Designing a nanobody against the putative HNH nuclease YajD

The target, YajD from Bacillales or possibly one domain of it, has the sequence: MNFYKLKIWKNKRVKVLKRDSYECQECKRYGRNRTATTVHHCNPLETHPQWRLESWNLLSLCTTCHDKMHDRNNNVLTTLGEYWRERVTKVSPLPRNISTKQQRTEEEDLFQ

The starting binder is a nanobody with the sequence: EVQLVESGGGLVQAGGSLRLSCVASGIDLEDHGMAWYRQPPGNERDWVATIADDDTTYADSVKGRFTVSRDNAKNTLYLQMNSLEPEDTATYYCWDYEDEIWGQGTLVTVSS

Co-folded model of the target and the binder:
Amino acid sequence: MNFYKLKIWKNKRVKVLKRDSYECQECKRYGRNRTATTVHHCNPLETHPQWRLESWNLLSLCTTCHDKMHDRNNNVLTTLGEYWRERVTKVSPLPRNISTKQQRTEEEDLFQ
Amino acid sequence: EVQLVESGGGLVQAGGSLRLSCVASGIDLEDHGMAWYRQPPGNERDWVATIADDDTTYADSVKGRFTVSRDNAKNTLYLQMNSLEPEDTATYYCWDYEDEIWGQGTLVTVSS
């Protein structure tokens, strides 16, 4: 079954949008208020299936910012997509490490 | 209050089988994505399997040997573990993606 058609995903999507007050979190970083229309997997579904339902891995974005996360030509995250991936992974409540201790320390400093 | 209680762990010979249970209270399991994790002695918790609606996903190390399932009438999540090896020795935890809670864990020891 397509993951995005699952009842559990549709419910999680709504909860994440409500958590984020239906505001694009990237626009918010720059003091702009834009309505979120998409919930983005910061660690992508294809590479981290274990995190696809983790609220900490999910980010509310407007369409424009969501398009900025992906490099469609190479099927990878952009620099902006990688910024968010690193940021959310450092604050994950799960015990599994996917990055070095150095990366966690640097990301924690950025959360000031 | 949401609670998850694992059971079914124990000592088993290599090549053997066990079925773990995770009984949930305070939620309807069918409405939640659920996972099994395990923590080998002295190591971090590793993802084992996820179930969401009818979709199941497994870590490569357990594919073909472990099966996650649930019984909605009993509000219970299961992990059927076959062809056990000493490397499967760990404390097994269930995880609720929605409520972000762990059970207390059940110890599985696989002897050679």

Numbering runs sequentially along each chain, without an antibody scheme. All structures and binding outcomes here come from computer prediction rather than measurement.

The site on the target includes Leu6, Lys7 and Ile8, the helical Lys12 and Lys15, a loop from Pro49 to Glu54, and another around Leu94. The binder meets it with all three CDR loops and part of its framework. Each trial alters the reference, the best design so far. Replaced residues always belong to the binder, and the partners they touch to the target.

Trial 1 changes Asp53 to Leu, Asp55 to Ser and Trp95 to Val. In CDR2, Asp53 hydrogen-bonds to the backbone of Lys7 and Ile8, and Asp55 pairs with Arg52. In CDR3, Trp95 lies against Glu54 and Leu94. These replacements are expected to lower affinity sharply. No reliable complex emerges, perhaps because two carboxylates and a broad ring disappear together.

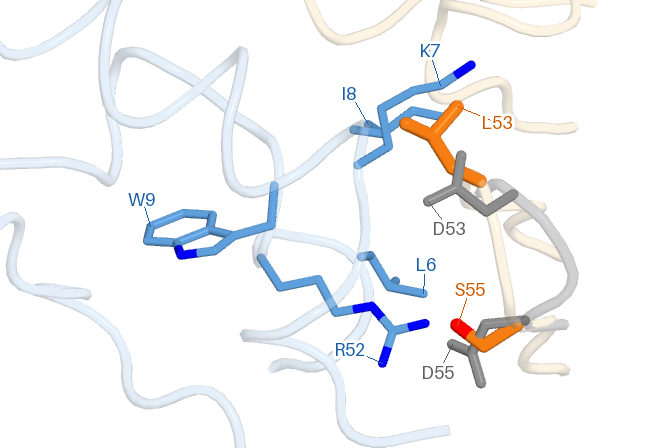
Asp53 to Leu and Asp55 to Ser, overlaid on the earlier pose near target Leu6, Lys7, Ile8 and Arg52, with old side chains gray, new ones orange and target residues blue. Throughout, dashed lines are the polar contacts of just the one model drawn; the text follows the consensus of the predictions, so the two can differ.

Trial 2 changes Asp31 to Gln, His32 to Trp, Thr57 to Trp and Trp95 to Asn. Asp31 forms a salt bridge with Lys7, His32 grazes Ile8, and Thr57 and Trp95 hydrogen-bond to Arg52 and Glu54 respectively. When this set is modeled, the complex is greatly destabilized. The binder's placement is uncertain, but losing Trp95 is a feature shared with trial 1.

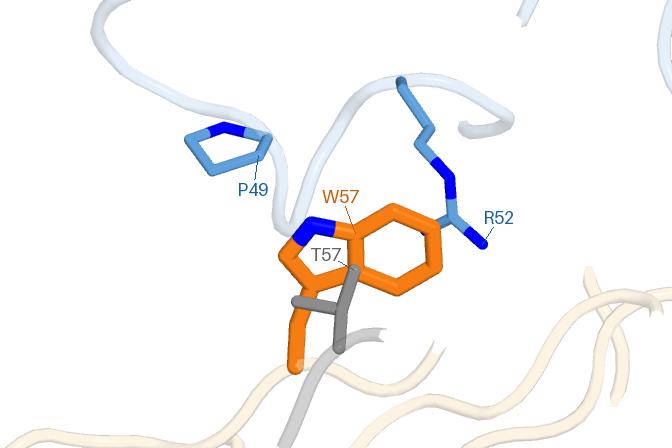
Thr57 to Trp beside target Pro49 and Arg52.

Trial 3 changes Asp31 to Asn, Gly33 to Tyr, Ala52 to Asp and Tyr97 to Phe. Asp31 pairs with Lys7, the small Gly33 and Ala52 sit by Ile8, and Tyr97 hydrogen-bonds to the backbone of Gln50. The variant's predicted affinity is far below the reference's. It docks unconvincingly, and a ring and a charge may both be awkward beside the nonpolar Ile8.

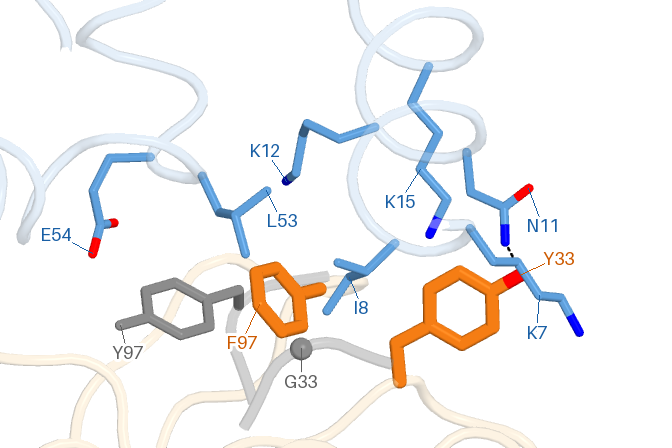
Tyr97 to Phe and Gly33 to Tyr near target Ile8, Lys12, Leu53 and Glu54.

Trial 4 changes Gly33 to Pro, Asp53 to Thr, Tyr97 to Ser and Glu98 to Asp. Gly33 brushes Ile8 and Leu53, Asp53 holds the Lys7 and Ile8 backbone, Tyr97 covers Leu53 and Glu54, and Glu98 bridges Lys12 and Lys15. The replacements are expected to raise affinity, and all four enter the reference. In a shifted pose, Pro33 packs against Ile8 and Leu53, Ser97 hydrogen-bonds to Glu54, and Asp98 keeps both salt bridges. Thr53 makes little contact, but the binder's Asp54 takes over the backbone bonding. Proline's compact ring plausibly fills space that glycine leaves empty, though no single change can be credited.

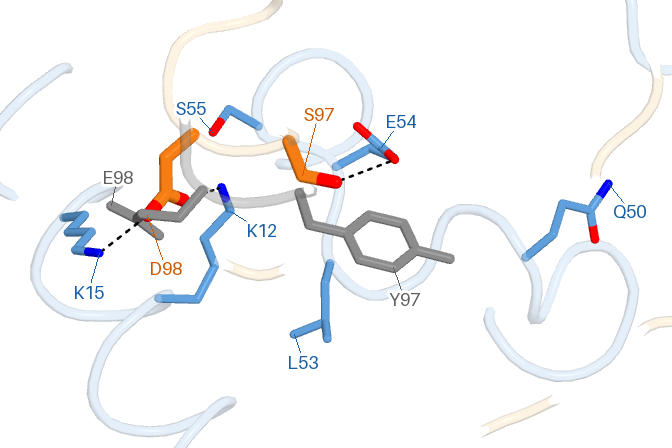
Tyr97 to Ser and Glu98 to Asp near target Lys12, Lys15, Leu53 and Glu54.

Trial 5 changes Asp54, Thr57 and Asp98 each to Ser. They engage, respectively, the Lys7 and Ile8 backbone, Arg52, and Lys12 and Lys15. The modeled complex is strongly destabilized, with no dependable pose. Serine is short and neutral, so it probably cannot stand in for the two aspartates.

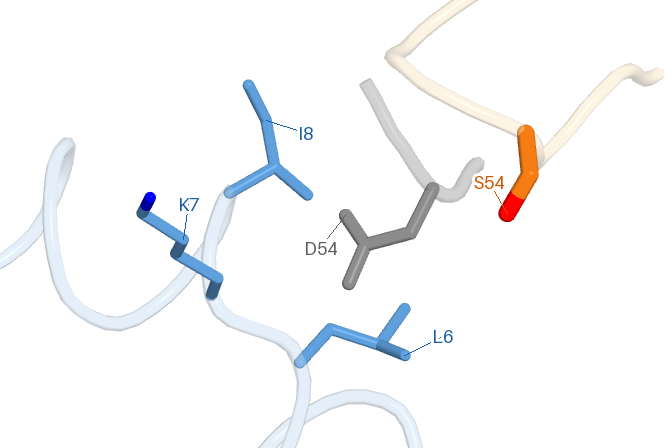
Asp54 to Ser beside target Leu6, Lys7 and Ile8.

Trial 6 changes Thr53 to Gln, Asp54 to Thr, Asp55 to Glu and Ser97 to Leu. Thr53 skims Lys7 and Ile8, Asp54 bonds to their backbone, Asp55 meets Leu6 and Arg52, and Ser97 bonds to Glu54. Computed affinity is much lower than the reference's. The binder shifts, Gln53 touches Ile8, Glu55 keeps the Arg52 salt bridge, and Leu97 rests on Leu53 and Glu54. Thr54 has no stable contact, which suggests that the new packing cannot repay the lost backbone bonds.

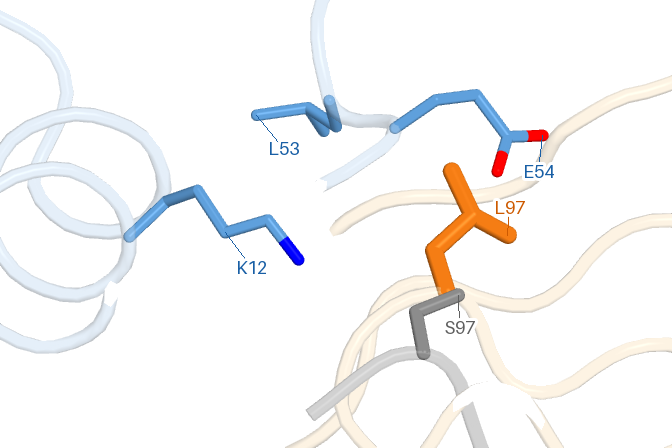
Ser97 to Leu near target Lys12, Leu53 and Glu54.

Trial 7 changes Pro33 to Val, Asp54 to Ile and Glu100 to Gln. Pro33 lies on Ile8 and Leu53, Asp54 bonds to the Lys7 and Ile8 backbone, and Glu100 to that of Trp56. These replacements are expected to cut affinity severely. The complex is poorly defined, but isoleucine's side chain cannot accept hydrogen bonds, a likely cost at position 54.

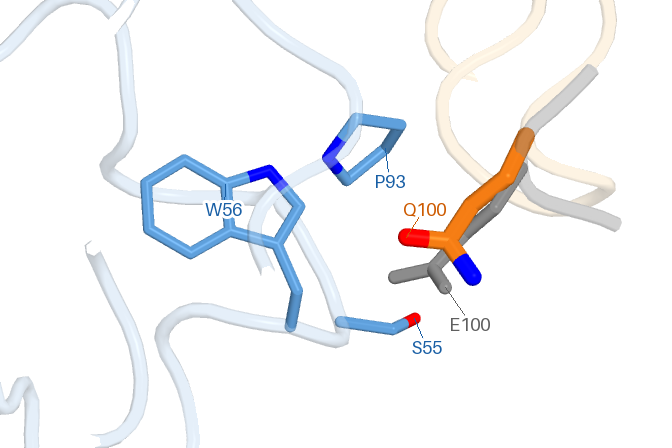
Glu100 to Gln near target Ser55, Trp56 and Pro93.

Trial 8 changes Ala52 to Ser, Asp54 to Ala, Thr57 to Met and Ser97 to Tyr. The old residues contact Ile8, the Lys7 and Ile8 backbone, Arg52 and Glu54, in that order. When the set is modeled, the complex is destabilized, though less than in trial 7. The pose moves, Met57 lies along Pro49 and Arg52, and Tyr97 covers Leu53 and Glu54. Ser52 hardly reaches Ile8, Ala54 touches only Leu6, and the binder's Asp98 loses its bridge to Lys12. These losses seem to outweigh the gains.

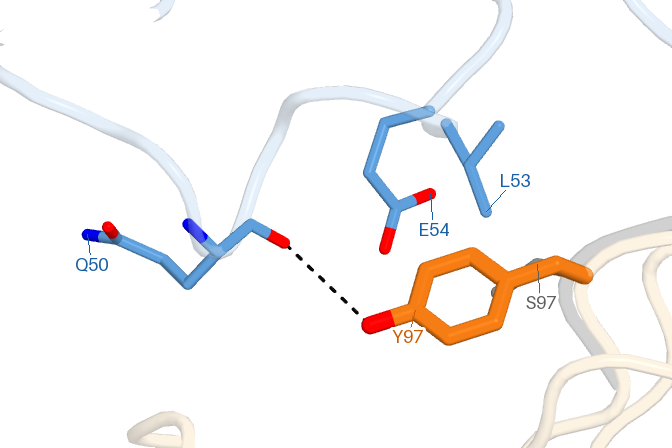
Ser97 to Tyr near target Gln50, Leu53 and Glu54, with the old binder overlaid on the new pose.

Trial 9 changes Ala52 to Met, Asp98 to Gln and Glu100 to Leu. Ala52 abuts Ile8, Asp98 bridges Lys12 and Lys15, and Glu100 meets Trp56 and Pro93. Predicted affinity falls far short of the reference's. No clear binding mode appears, possibly because CDR3 gives up two negative charges near the target's lysines.

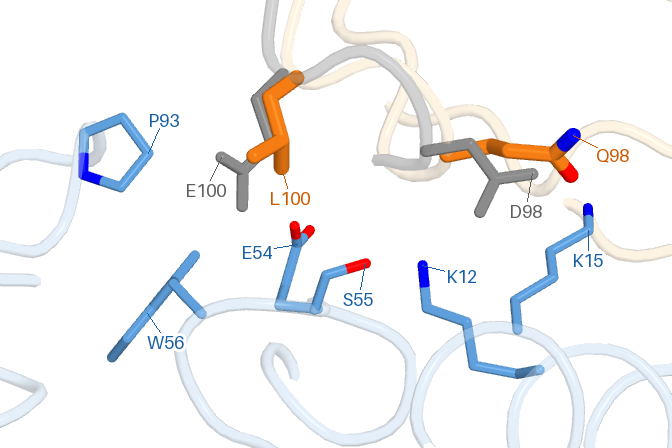
Asp98 to Gln and Glu100 to Leu, overlaid on the earlier pose near target Lys12, Lys15, Trp56 and Pro93.

Trial 10 changes Ala52 to Val, Thr57 to Gln, Trp95 to Leu and Glu100 to Ile. Ala52 touches Ile8, Thr57 bonds to Arg52, Trp95 spans Glu54, Pro93 and Leu94, and Glu100 bonds to Trp56. The changes are expected to lower affinity greatly, and the pose is unresolved. Leucine lacks tryptophan's breadth and its hydrogen-bonding NH, which may contribute.

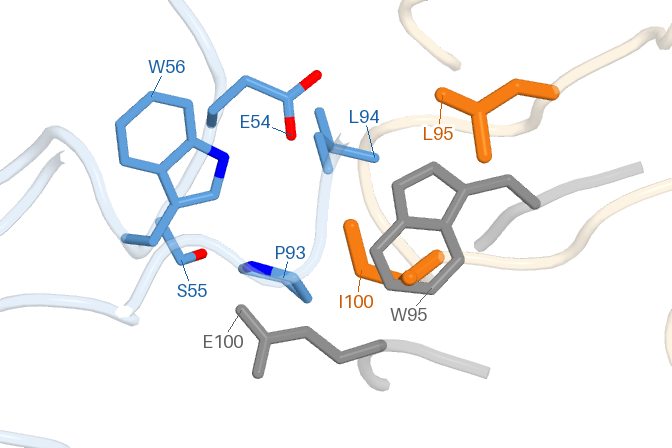
Glu100 to Ile and Trp95 to Leu near target Glu54, Trp56, Pro93 and Leu94.

Trial 11 changes Asp31 to Ser and Glu100 to Lys. Asp31 now only grazes Lys15, while Glu100 bonds to the backbone of Trp56. Modeling the pair leaves the complex heavily destabilized, without a trustworthy pose. Charge reversal is the likelier cause, since lysine cannot accept a hydrogen bond from a backbone NH.

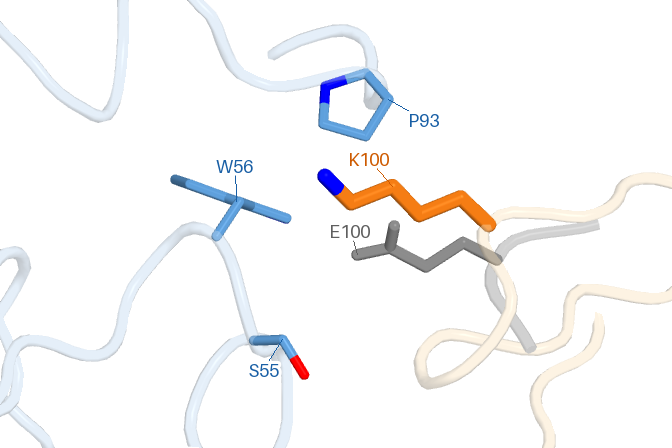
Glu100 to Lys near target Ser55, Trp56 and Pro93.

Trial 12 changes Asp31 to Ala and Asp55 to Val. Asp31 brushes Lys15, and Asp55 rests on Leu6 while pairing with Arg52. The variant's predicted affinity is higher, and it becomes the reference. The pose shifts, Ala31 lightly touches Ile8, and Val55 stays on Leu6, a natural nonpolar partner. Yet the salt bridge is gone, as is the binder's Thr57 bond to Arg52, so the contacts do not explain the gain.

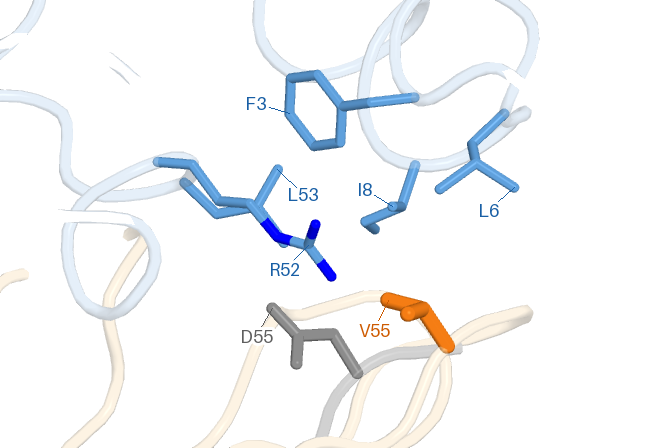
Asp55 to Val near target Leu6, Ile8 and Arg52.

Trial 13 changes Val55 to Ile, Trp95 to Ile, Ser97 to Asn and Asp99 to Glu. Val55 touches Leu6, Trp95 and Ser97 both bond to Glu54, and Asp99 has no lasting partner. The set is expected to reduce affinity steeply. Docking is inconclusive, as in the earlier variants lacking Trp95, which points again to that ring.

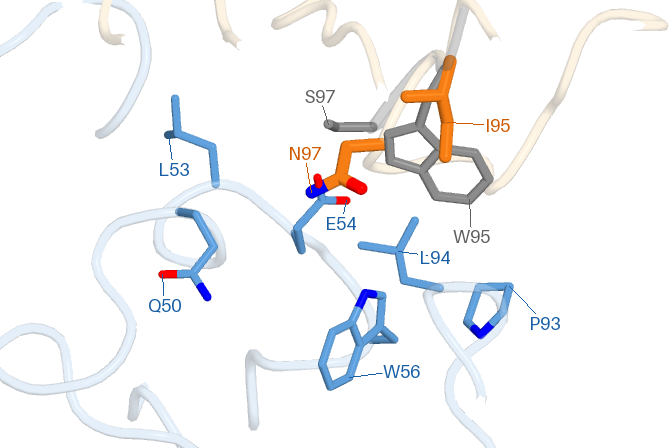
Ser97 to Asn and Trp95 to Ile, overlaid on the earlier pose near target Glu54, Pro93 and Leu94.

Trial 14 changes Ala52 to Ser, Thr57 to Trp and Asp98 to Arg. Ala52 meets Ile8, Thr57 skims Arg52, and Asp98 pairs with Lys12 and Lys15. The modeled complex is severely destabilized and its geometry uncertain. Arginine would probably be repelled by both lysines.

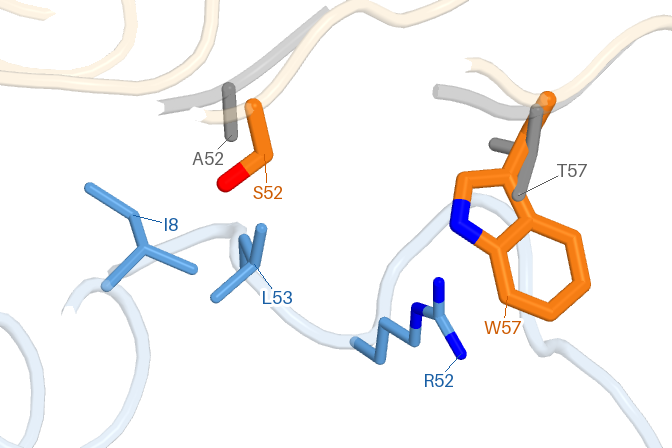
Thr57 to Trp and Ala52 to Ser, overlaid on the earlier pose near target Ile8, Arg52 and Leu53.

Trial 15 changes Pro33 to Arg, Asp54 to His, Ser97 to Gly and Glu100 to Asn. Pro33 fits against Ile8 and Leu53, while the others bond to the Lys7 and Ile8 backbone, Glu54 and Trp56, respectively. Computed affinity is far lower than the reference's. No firm pose results, and with so many contacts disturbed, the cause cannot be singled out.

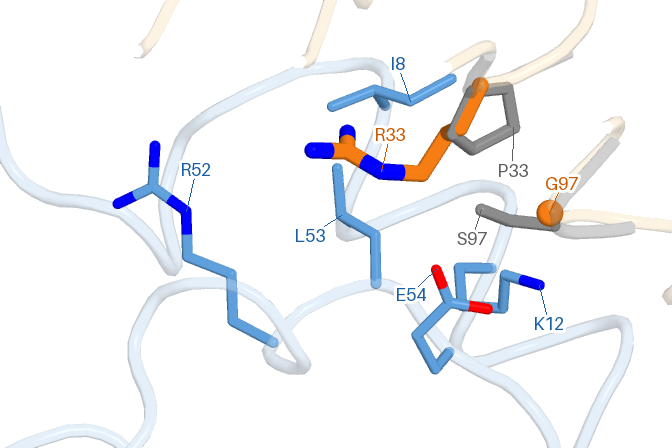
Pro33 to Arg and Ser97 to Gly, overlaid on the earlier pose near target Ile8, Leu53 and Glu54.

Trial 16 changes Thr53 to Asp, Val55 to Asp and Thr57 to Ile. The threonines only graze Ile8 and Arg52, respectively, and Val55 lies on Leu6. These replacements are expected to raise affinity, and all three are kept. After a shift in pose, Asp53 reclaims the Lys7 and Ile8 backbone from the binder's Asp54, and Asp55 again pairs with Arg52. Ile57 packs against Pro49 and Arg52. Arginine has a charged tip and a hydrocarbon stem, so an acid and a nonpolar neighbor may suit it together.

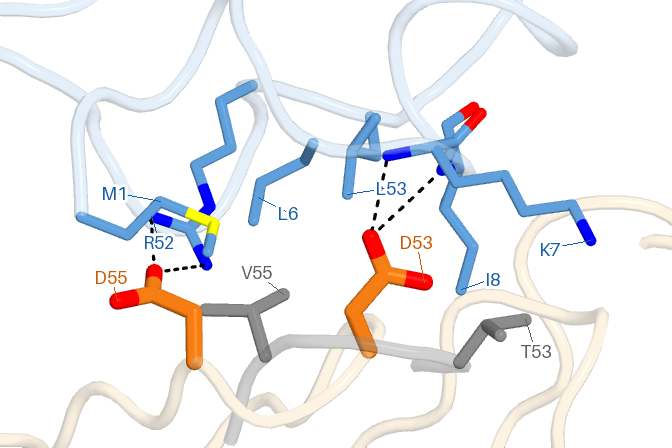
Val55 to Asp and Thr53 to Asp near target Leu6, Lys7, Ile8 and Arg52.

Trial 17 changes Asp53 to Asn and Ile57 to Asp. Asp53 holds the Lys7 and Ile8 backbone, and Ile57 lies on Pro49 and Arg52. When the pair is modeled, the complex is greatly destabilized. Asn53 merely touches Ile8, and Asp57 trades the packing for a salt bridge to Arg52. That bridge apparently cannot offset the lost packing and backbone bonds.

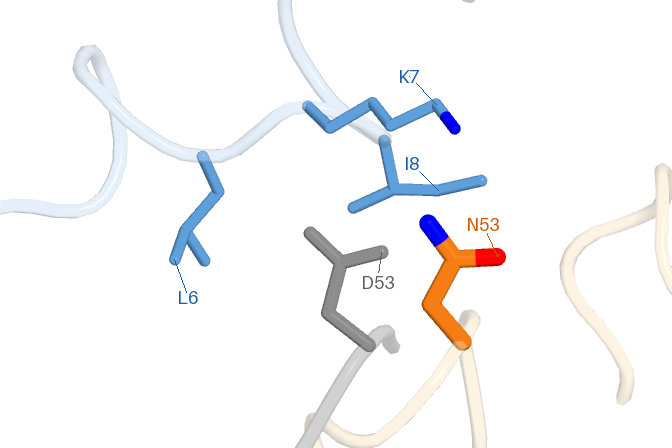
Asp53 to Asn beside target Leu6, Lys7 and Ile8.

The best design is that of trial 16, with a confidently modeled interface and far better predicted binding than the start. It carries Asp31 to Ala, Gly33 to Pro, Thr57 to Ile, Tyr97 to Ser and Glu98 to Asp.

Its sequence is: EVQLVESGGGLVQAGGSLRLSCVASGIDLEAHPMAWYRQPPGNERDWVATIADDDTIYADSVKGRFTVSRDNAKNTLYLQMNSLEPEDTATYYCWDSDDEIWGQGTLVTVSS

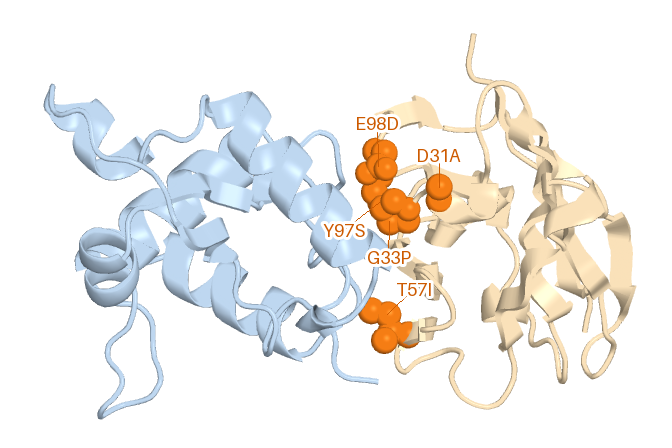
The whole final complex, with the target pale blue, the binder pale orange and side chains that differ from the start as orange spheres.

Since replacements always come in groups, the lessons for individual positions are inferences. The predictions favor an aspartate at binder position 53 or 54 to hold the backbone of target Lys7 and Ile8, and an acid at 98 for Lys12 and Lys15. They favor compact nonpolar side chains, Pro33 and Ala52, against the target's Ile8. Around its Arg52 they favor Asp55 with Ile57, although valine also serves at 55. Its Glu54 is met by the binder's Ser97 and Trp95, the latter also covering Pro93 and Leu94, with framework Tyr37 and Trp102 alongside.

The predictions disfavor shrinking Trp95, putting bulky residues at 33 or 52, leaving the Lys7 and Ile8 backbone unpartnered, and removing the negative charge at 98 or 100. Every variant replacing the binder's Glu100 fares much worse, even though it ends up near the target's like-charged Glu54, a preference the final contacts do not explain.